# Minibinder mutations against the flagellar protein FliJ

The target is FliJ from Planctomycetia, a member of a protein family involved in exporting the building blocks of the bacterial flagellum.

Target sequence: MFRFRLSTLLRLRIAERDERRADLAKALQAEAILREQEQRLMDEQGQLVERSRQLKAPGAADVDALLHAHRYELVLAARRRQLAGQLEQVQAEIQRRRQALVEADRQVRVLEKLRERQQAAYAAVQTRHENKQYDEMATIGHVRRQEVRS

The site is mostly helical and brings two parts of FliJ together: Arg5 to Arg13 near the N-terminus, and Glu103 to Gln118 farther along. Its surface mixes arginines and a lysine with leucines and a valine.

Starting binder, 64 residues: MSDDERDEIAFVDFLFANPDLSDDQKVEFLLQYIEFRRDARHGSGMTAGERIAAVMRRFNRTIQ

Folding the sequences together gives this model.
Amino acid sequence: MFRFRLSTLLRLRIAERDERRADLAKALQAEAILREQEQRLMDEQGQLVERSRQLKAPGAADVDALLHAHRYELVLAARRRQLAGQLEQVQAEIQRRRQALVEADRQVRVLEKLRERQQAAYAAVQTRHENKQYDEMATIGHVRRQEVRS
Amino acid sequence: MSDDERDEIAFVDFLFANPDLSDDQKVEFLLQYIEFRRDARHGSGMTAGERIAAVMRRFNRTIQ
Repeated sequence: MFRFRLSTLLRLRIAERDERRADLAKALQAEAILREQEQRLMDEQGQLVERSRQLKAPGAADVDALLHAHRYELVLAARRRQLAGQLEQVQAEIQRRRQALVEADRQVRVLEKLRERQQAAYAAVQTRHENKQYDEMATIGHVRRQEVRS
Repeated sequence: MSDDERDEIAFVDFLFANPDLSDDQKVEFLLQYIEFRRDARHGSGMTAGERIAAVMRRFNRTIQ
């Protein structure tokens, strides 16, 4: 029966790949959280634009309300700039973790290919043994039959 | 862990430290290393470094 001598190492490399996959998943989750925050900021900006339009309606000029809306507009813009910086940092980390996963996966694939090659070599040896046995049995039977007829 | 398994693991680490080798080349080196160890089992006194050097010489001849 075929046994792969490096099976313990292969299991270790598979566990390491799984760990790199989990690392990447955490970074992708962080990106998803930041993009959700980005969507909420965009929704707030949309609501602020509509509120500002209403404050400018004829007969509704309220200077204090317009100044408050302008100040809040500046706050939202600053929050969006900070969020964009955080997204850039997370996206860079995602790329680093993708590369780590690629390398870990490569180490698994090399060992899997080695196992495949050794399994094929083992199967070829078994086939030769079976064919030799059949040839020997056929030769013995043929020789015995000739001796009886003579 | 057997001495043979420890040597094979060290050779795997050596191959992955080399950025110029393709995955297919690494597989071929591993196959040749395992075959070399089987051929040398009858009393080799080689260190791990000597075994690696012998495999590299075999690989160089194979690609020529």

The binder meets this site with two helices. Each trial mutates the template, meaning the best design so far, and is compared with it. All structures and outcomes here are computed, and no affinity is measured.

## Trial 1: Lysine in place of Asp23

Taken on its own, lysine in place of Asp23 is predicted to disfavor binding strongly. The aspartate, on the binder's second helix, forms salt bridges with FliJ's Arg106 and Arg109 and rests against Val110. The variant cannot be placed reliably on the target, probably because a positive charge now faces the arginines.

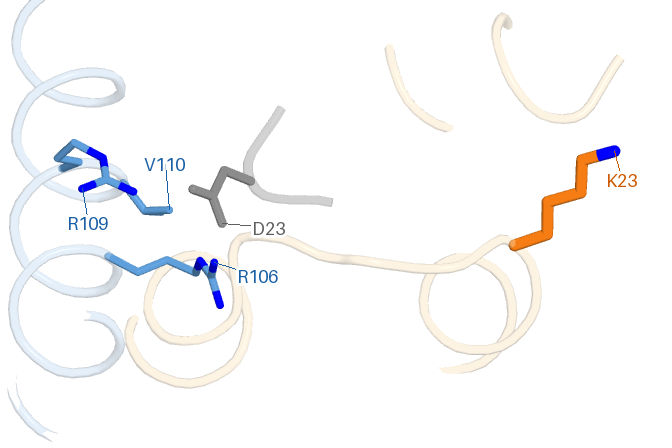
Lysine in place of Asp23, overlaid on the template's pose near FliJ's Arg106, Arg109 and Val110, with the old side chain gray, the new one orange and target residues blue. In every panel, a dashed line is a polar contact in that particular model; a bond that most other predictions lack is treated as absent in the text.

## Trial 2: Alanine in place of Glu5, arginine in place of Glu8

This variant's predicted binding falls far below the template's. Both first-helix glutamates graze FliJ's Arg5, and Glu8 also grazes Leu6. No dependable pose remains. Replacing acids with a neutral and a basic residue near an arginine may matter more than such light contacts suggest.

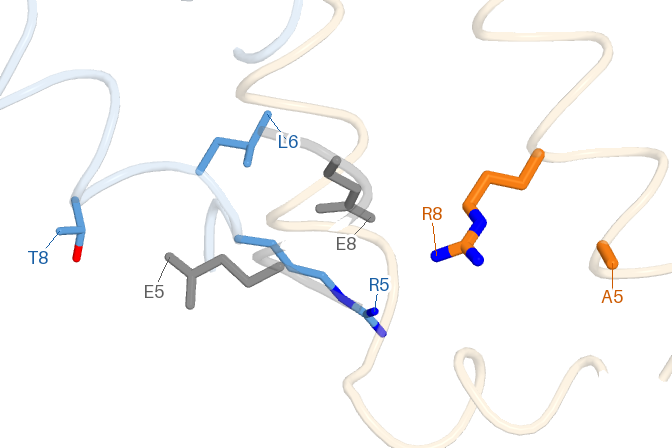
Alanine in place of Glu5 and arginine in place of Glu8, overlaid on the template's pose near FliJ's Arg5, Leu6 and Thr8.

## Trial 3: Aspartate in place of Glu28

The predicted effect of aspartate in place of Glu28 is an impairment. The second-helix glutamate pairs with FliJ's Arg117, whereas the variant's placement is uncertain. Aspartate keeps the charge but is one carbon shorter, which may make the arginine harder to reach in this template.

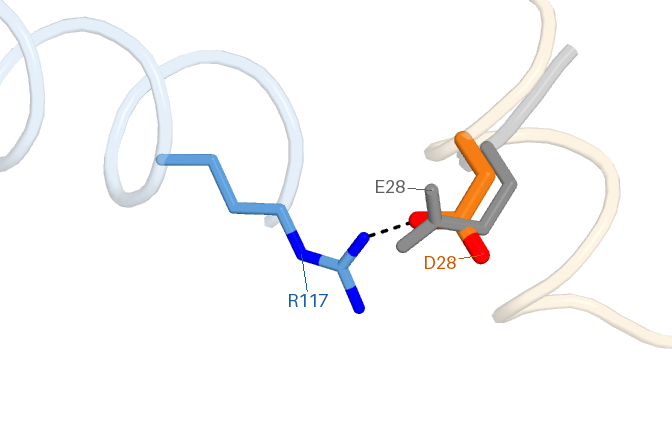
Aspartate in place of Glu28, with FliJ's Arg117.

## Trial 4: Aspartate in place of Glu5, isoleucine in place of Leu30, leucine in place of Ile34

With these mutations present, the binder's hold is expected to loosen. Leu30 and Ile34 both lean against FliJ's Leu114, while Glu5 only brushes Arg5. The variant has no trustworthy pose. Leucine and isoleucine branch at different carbons, so exchanging them could disturb the fit, but no single mutation can be blamed.

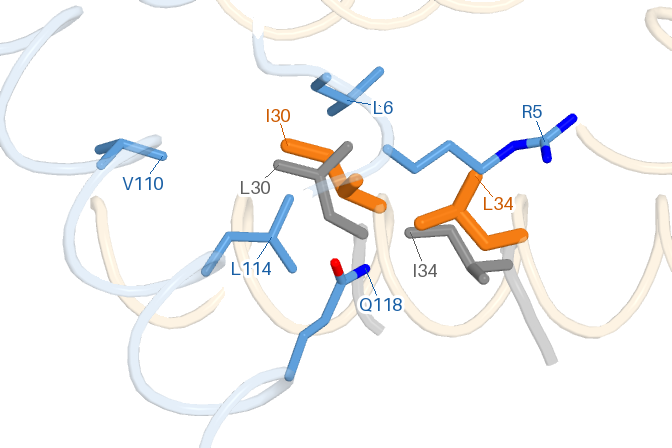
Isoleucine in place of Leu30 and leucine in place of Ile34, with FliJ's Arg5, Leu6, Val110, Leu114 and Gln118.

## Trial 5: Glutamine in place of Ile9, tyrosine in place of Phe16

Introduced together, these mutations severely impair predicted binding. On the first helix, Ile9 touches FliJ's Leu9, and Phe16 lies against Arg106, Gln107 and Val110. The variant does not settle convincingly on the site. Both mutations add polar groups to nonpolar side chains, and burying such groups without hydrogen-bond partners could be costly.

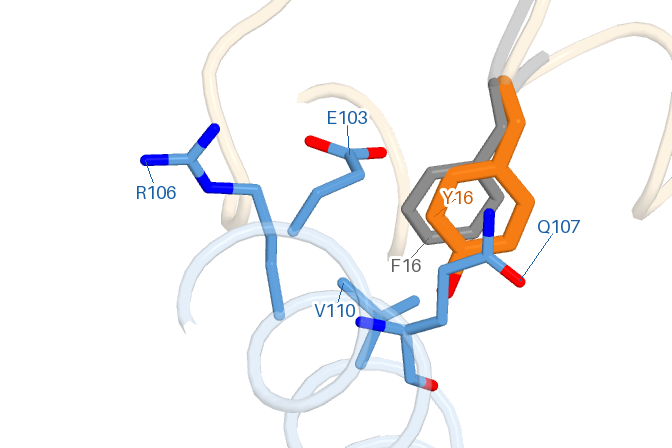
Tyrosine in place of Phe16, overlaid on the template's pose near FliJ's Glu103, Arg106, Gln107 and Val110.

## Trial 6: Aspartate in place of Glu5, glutamine in place of Asp23, phenylalanine in place of Glu28

Mutated this way, the binder is predicted to bind much less strongly. Position 5 stays acidic, but the acids that pair with FliJ's Arg106, Arg109 and Arg117 become neutral. No reliable pose emerges, and the loss of those charge pairs is a plausible cause.

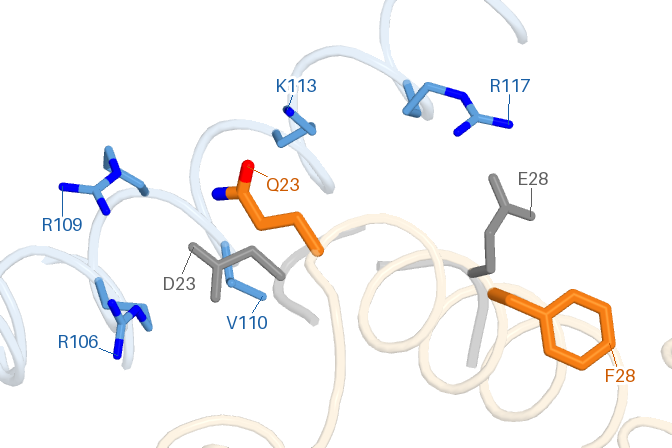
Glutamine in place of Asp23 and phenylalanine in place of Glu28, overlaid on the template's pose near FliJ's Arg106, Arg109, Val110, Lys113 and Arg117.

## Trial 7: Glutamate in place of Asp23, methionine in place of Lys26

Taken together, these mutations appear to favor binding in the model. Where Asp23 pairs with FliJ's Arg106 and Arg109, the longer Glu23 pairs with Arg109 and Lys113 while lying against Arg106, Arg109 and Val110. Met26 keeps the lysine's contact with Val110 without bringing a positive charge to this basic surface. Either change could account for the gain, and both enter the template.

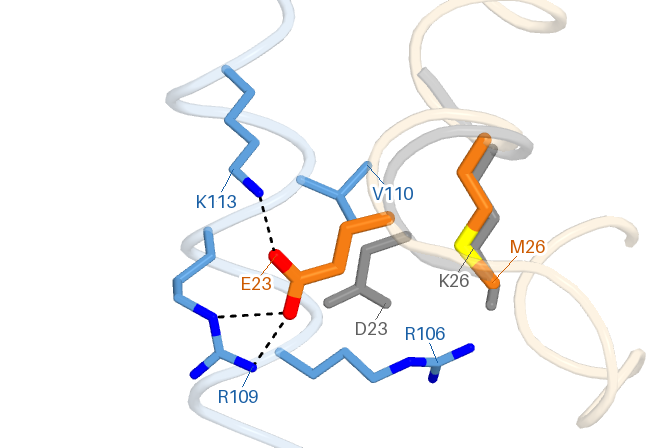
Glutamate in place of Asp23 and methionine in place of Lys26, with FliJ's Arg106, Arg109, Val110 and Lys113.

## Trial 8: Lysine in place of Leu21, phenylalanine in place of Met26, alanine in place of Leu30

This variant underperforms the template in predicted binding. Leu21, in a binder loop, skims FliJ's Arg106, while Met26 meets Val110 and Leu30 meets Leu114. The new pose is uncertain. A positive charge near Arg106, a rigid ring beside Val110 and less cover for Leu114 are all possible liabilities.

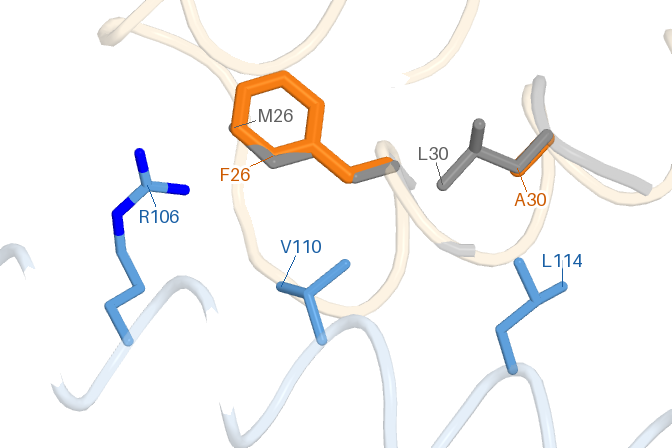
Phenylalanine in place of Met26 and alanine in place of Leu30, with FliJ's Arg106, Val110 and Leu114.

## Trial 9: Alanine in place of Glu8 and of Val27

The computed verdict on this pair of alanines is a probable impairment. In the current template, Glu8 forms a salt bridge with FliJ's Arg5, but Ala8 keeps only the contact with Leu6. Ala27 still reaches Lys113 but loses the valine's contact with Val110. The binder's Asp13 also parts from Arg13. These losses seem to outweigh new hydrogen bonds from Glu5 to the backbone of the target's Thr8 and from the Leu21 backbone to its Arg106.

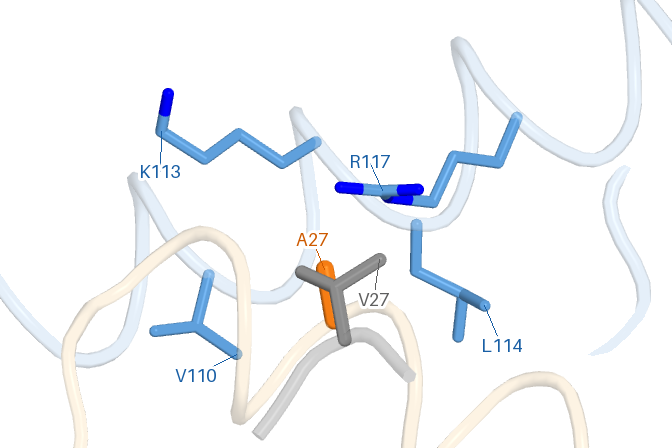
Alanine in place of Val27, with FliJ's Val110, Lys113, Leu114 and Arg117.

## Trial 10: Valine in place of Ile9, tryptophan in place of Val12, histidine in place of Glu23

With these mutations, the modelled hold loosens sharply. Ile9 and Val12 flank FliJ's Leu9, and Glu23 bridges Arg109 and Lys113. The variant lacks a credible pose. Histidine cannot supply the negative charge, and tryptophan may be too bulky beside Leu9, though the effects are not separated.

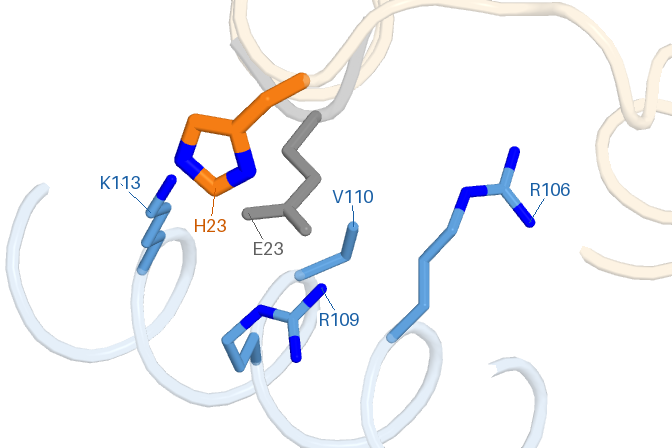
Histidine in place of Glu23, overlaid on the template's pose near FliJ's Arg106, Arg109, Val110 and Lys113.

## Trial 11: Tyrosine in place of Ile9, phenylalanine in place of Val27

When introduced into the template, these mutations greatly impair predicted binding. Ile9 sits against FliJ's Leu9, and Val27 against Val110 and Lys113. The variant cannot be positioned with confidence, perhaps because aromatic rings crowd spaces that suit smaller, branched side chains.

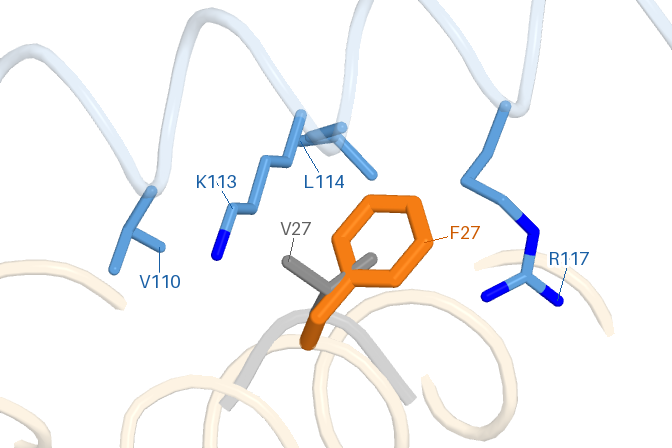
Phenylalanine in place of Val27, overlaid on the template's pose near FliJ's Val110, Lys113, Leu114 and Arg117.

## Trial 12: Asparagine in place of Glu5, threonine in place of Ile9, tyrosine in place of Arg41

So mutated, the binder is expected to bind less strongly. Asn5 loses the glutamate's faint contacts with FliJ's Arg5 and Thr8. Thr9 only brushes Leu9 and Arg13, whereas isoleucine rests against Leu9. Tyr41, in a loop, removes a positive charge near Arg5 but finds no lasting contact. Any relief from repulsion seems too small to offset the looser first helix.

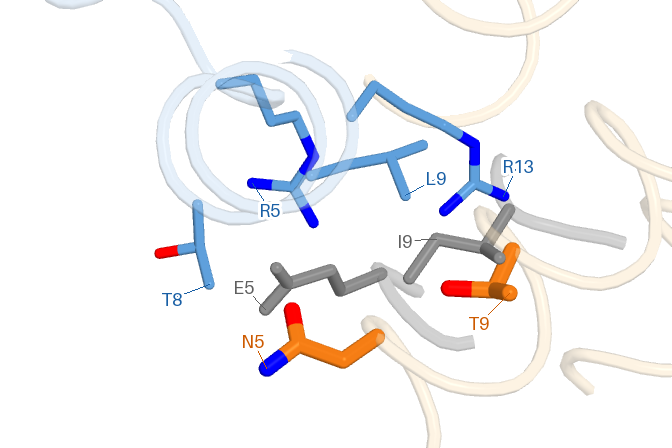
Threonine in place of Ile9 and asparagine in place of Glu5, with FliJ's Arg5, Thr8, Leu9 and Arg13.

## Trial 13: Aspartate in place of Glu8

On its own, aspartate in place of Glu8 is predicted to favor binding. Both acids pair with FliJ's Arg5 and touch Leu6. Elsewhere, the binder's Arg37 comes against Arg5, and Glu23 loses its close packing with Arg109. These contacts do not clearly explain the gain, although a shorter acid may give up less flexibility on binding. Asp8 joins the template.

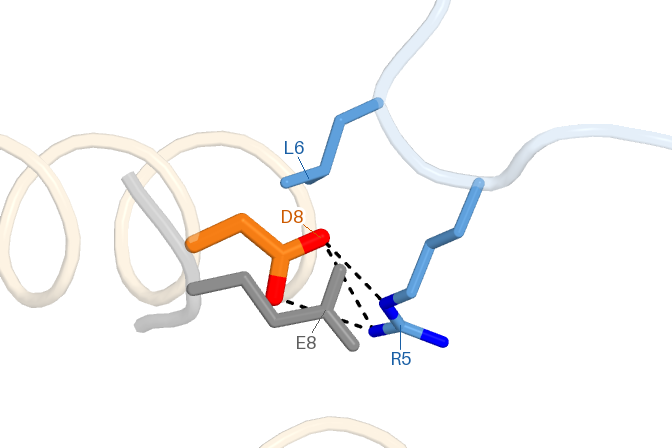
Aspartate in place of Glu8, with FliJ's Arg5 and Leu6.

## Trial 14: Alanine in place of Val12, aspartate in place of Glu28, glutamate in place of Leu31

This variant's predicted binding outperforms the template's. Ala12 still touches FliJ's Leu9, and Asp28 keeps the salt bridge with Arg117. Leu31 lies against Leu114 and Arg117, while Glu31 keeps the Leu114 contact and pairs its charge with Arg117.

Elsewhere, the binder's Glu5 gains a hydrogen bond to the target's Thr8, and Ile9 shifts from Leu9 to Leu12. Phe16 loses contact with Arg106, and Leu30 with Leu114. Since Asp28 alone fares worse in trial 3, its effect may depend on its neighbors or be outweighed here. The added salt bridge is a plausible but unisolated source of the gain. All three mutations are carried forward.

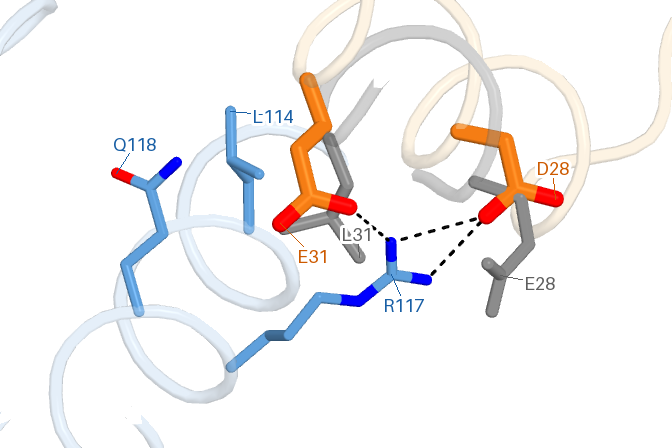
Glutamate in place of Leu31 and aspartate in place of Glu28, with FliJ's Leu114, Arg117 and Gln118.

## Trial 15: Aspartate in place of Glu5, valine in place of Ile9

The prediction for this pair is a probable wash. Asp5 stays against FliJ's Thr8 but loses the hydrogen bond. Val9 only grazes Leu9, Leu12 and Arg13, where isoleucine rests against Leu12. This end of the interface seems to tolerate modest shortening that preserves chemical character. The template stays unchanged.

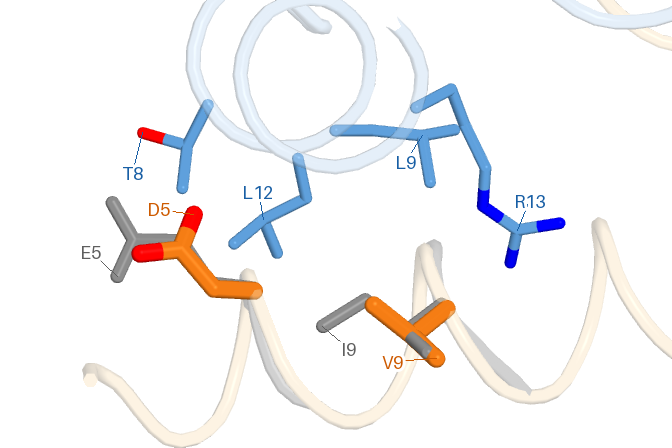
Valine in place of Ile9 and aspartate in place of Glu5, with FliJ's Thr8, Leu9, Leu12 and Arg13.

## Trial 16: Phenylalanine in place of Asp8

With phenylalanine at position 8, the hold is predicted to loosen greatly. The ring touches FliJ's Leu6 but cannot replace the salt bridge with Arg5. The binder's Glu5 also leaves Thr8, and Ile9 leaves Leu12. New second-helix contacts with Arg109, Leu114 and Arg117 do not compensate, suggesting that the acid helps anchor the first helix.

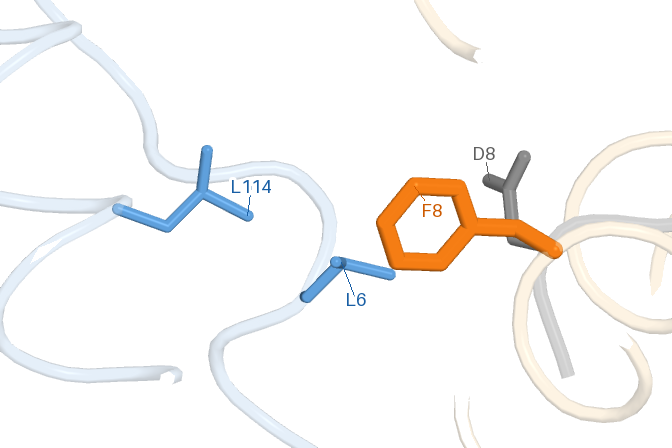
Phenylalanine in place of Asp8, with the old binder overlaid on the new pose near FliJ's Leu6 and Leu114.

## What FliJ wants from a binder

The best design comes from trial 14. It carries Asp8, Ala12, Glu23, Met26, Asp28 and Glu31, has a confidently modelled interface, and is predicted to bind far better than the starting binder.

Final binder: MSDDERDDIAFADFLFANPDLSEDQMVDFLEQYIEFRRDARHGSGMTAGERIAAVMRRFNRTIQ

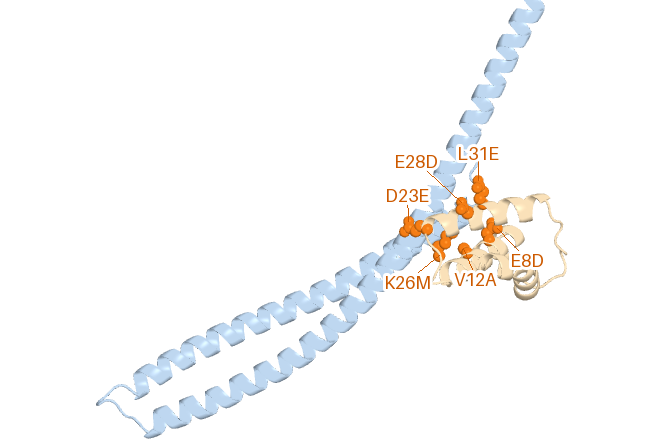
The final complex, with FliJ pale blue, the binder pale orange and side chains that differ from the start as orange spheres.

The predictions favor acids facing FliJ's basic residues: aspartate at binder position 8 for Arg5, glutamate at 23 for Arg109 and Lys113, and acids at 28 and 31 for Arg117. Asp13, never mutated, pairs with Arg13. Every variant that removes the negative charge at 8 or 23 fares worse.

Between these charges, the predictions favor a close nonpolar fit. Phe16, Met26 and Val27 surround the target's Val110, while Val27 and the stem of Glu31 meet Leu114. Ile9, Ala12 and Ile34 lie against the target's Leu12, Leu9 and Leu6 respectively.

The predictions argue most clearly against lysine at 23 and phenylalanine at 8, each tested alone. Less certainly, because the evidence comes from combined mutations, they disfavor aromatic rings at 9, 12, 26 and 27, polar residues at 9, and alanine at 27. Even a charge-preserving swap needs checking in context, since shortening glutamate to aspartate, taken alone, helps at position 8 and hurts at 28.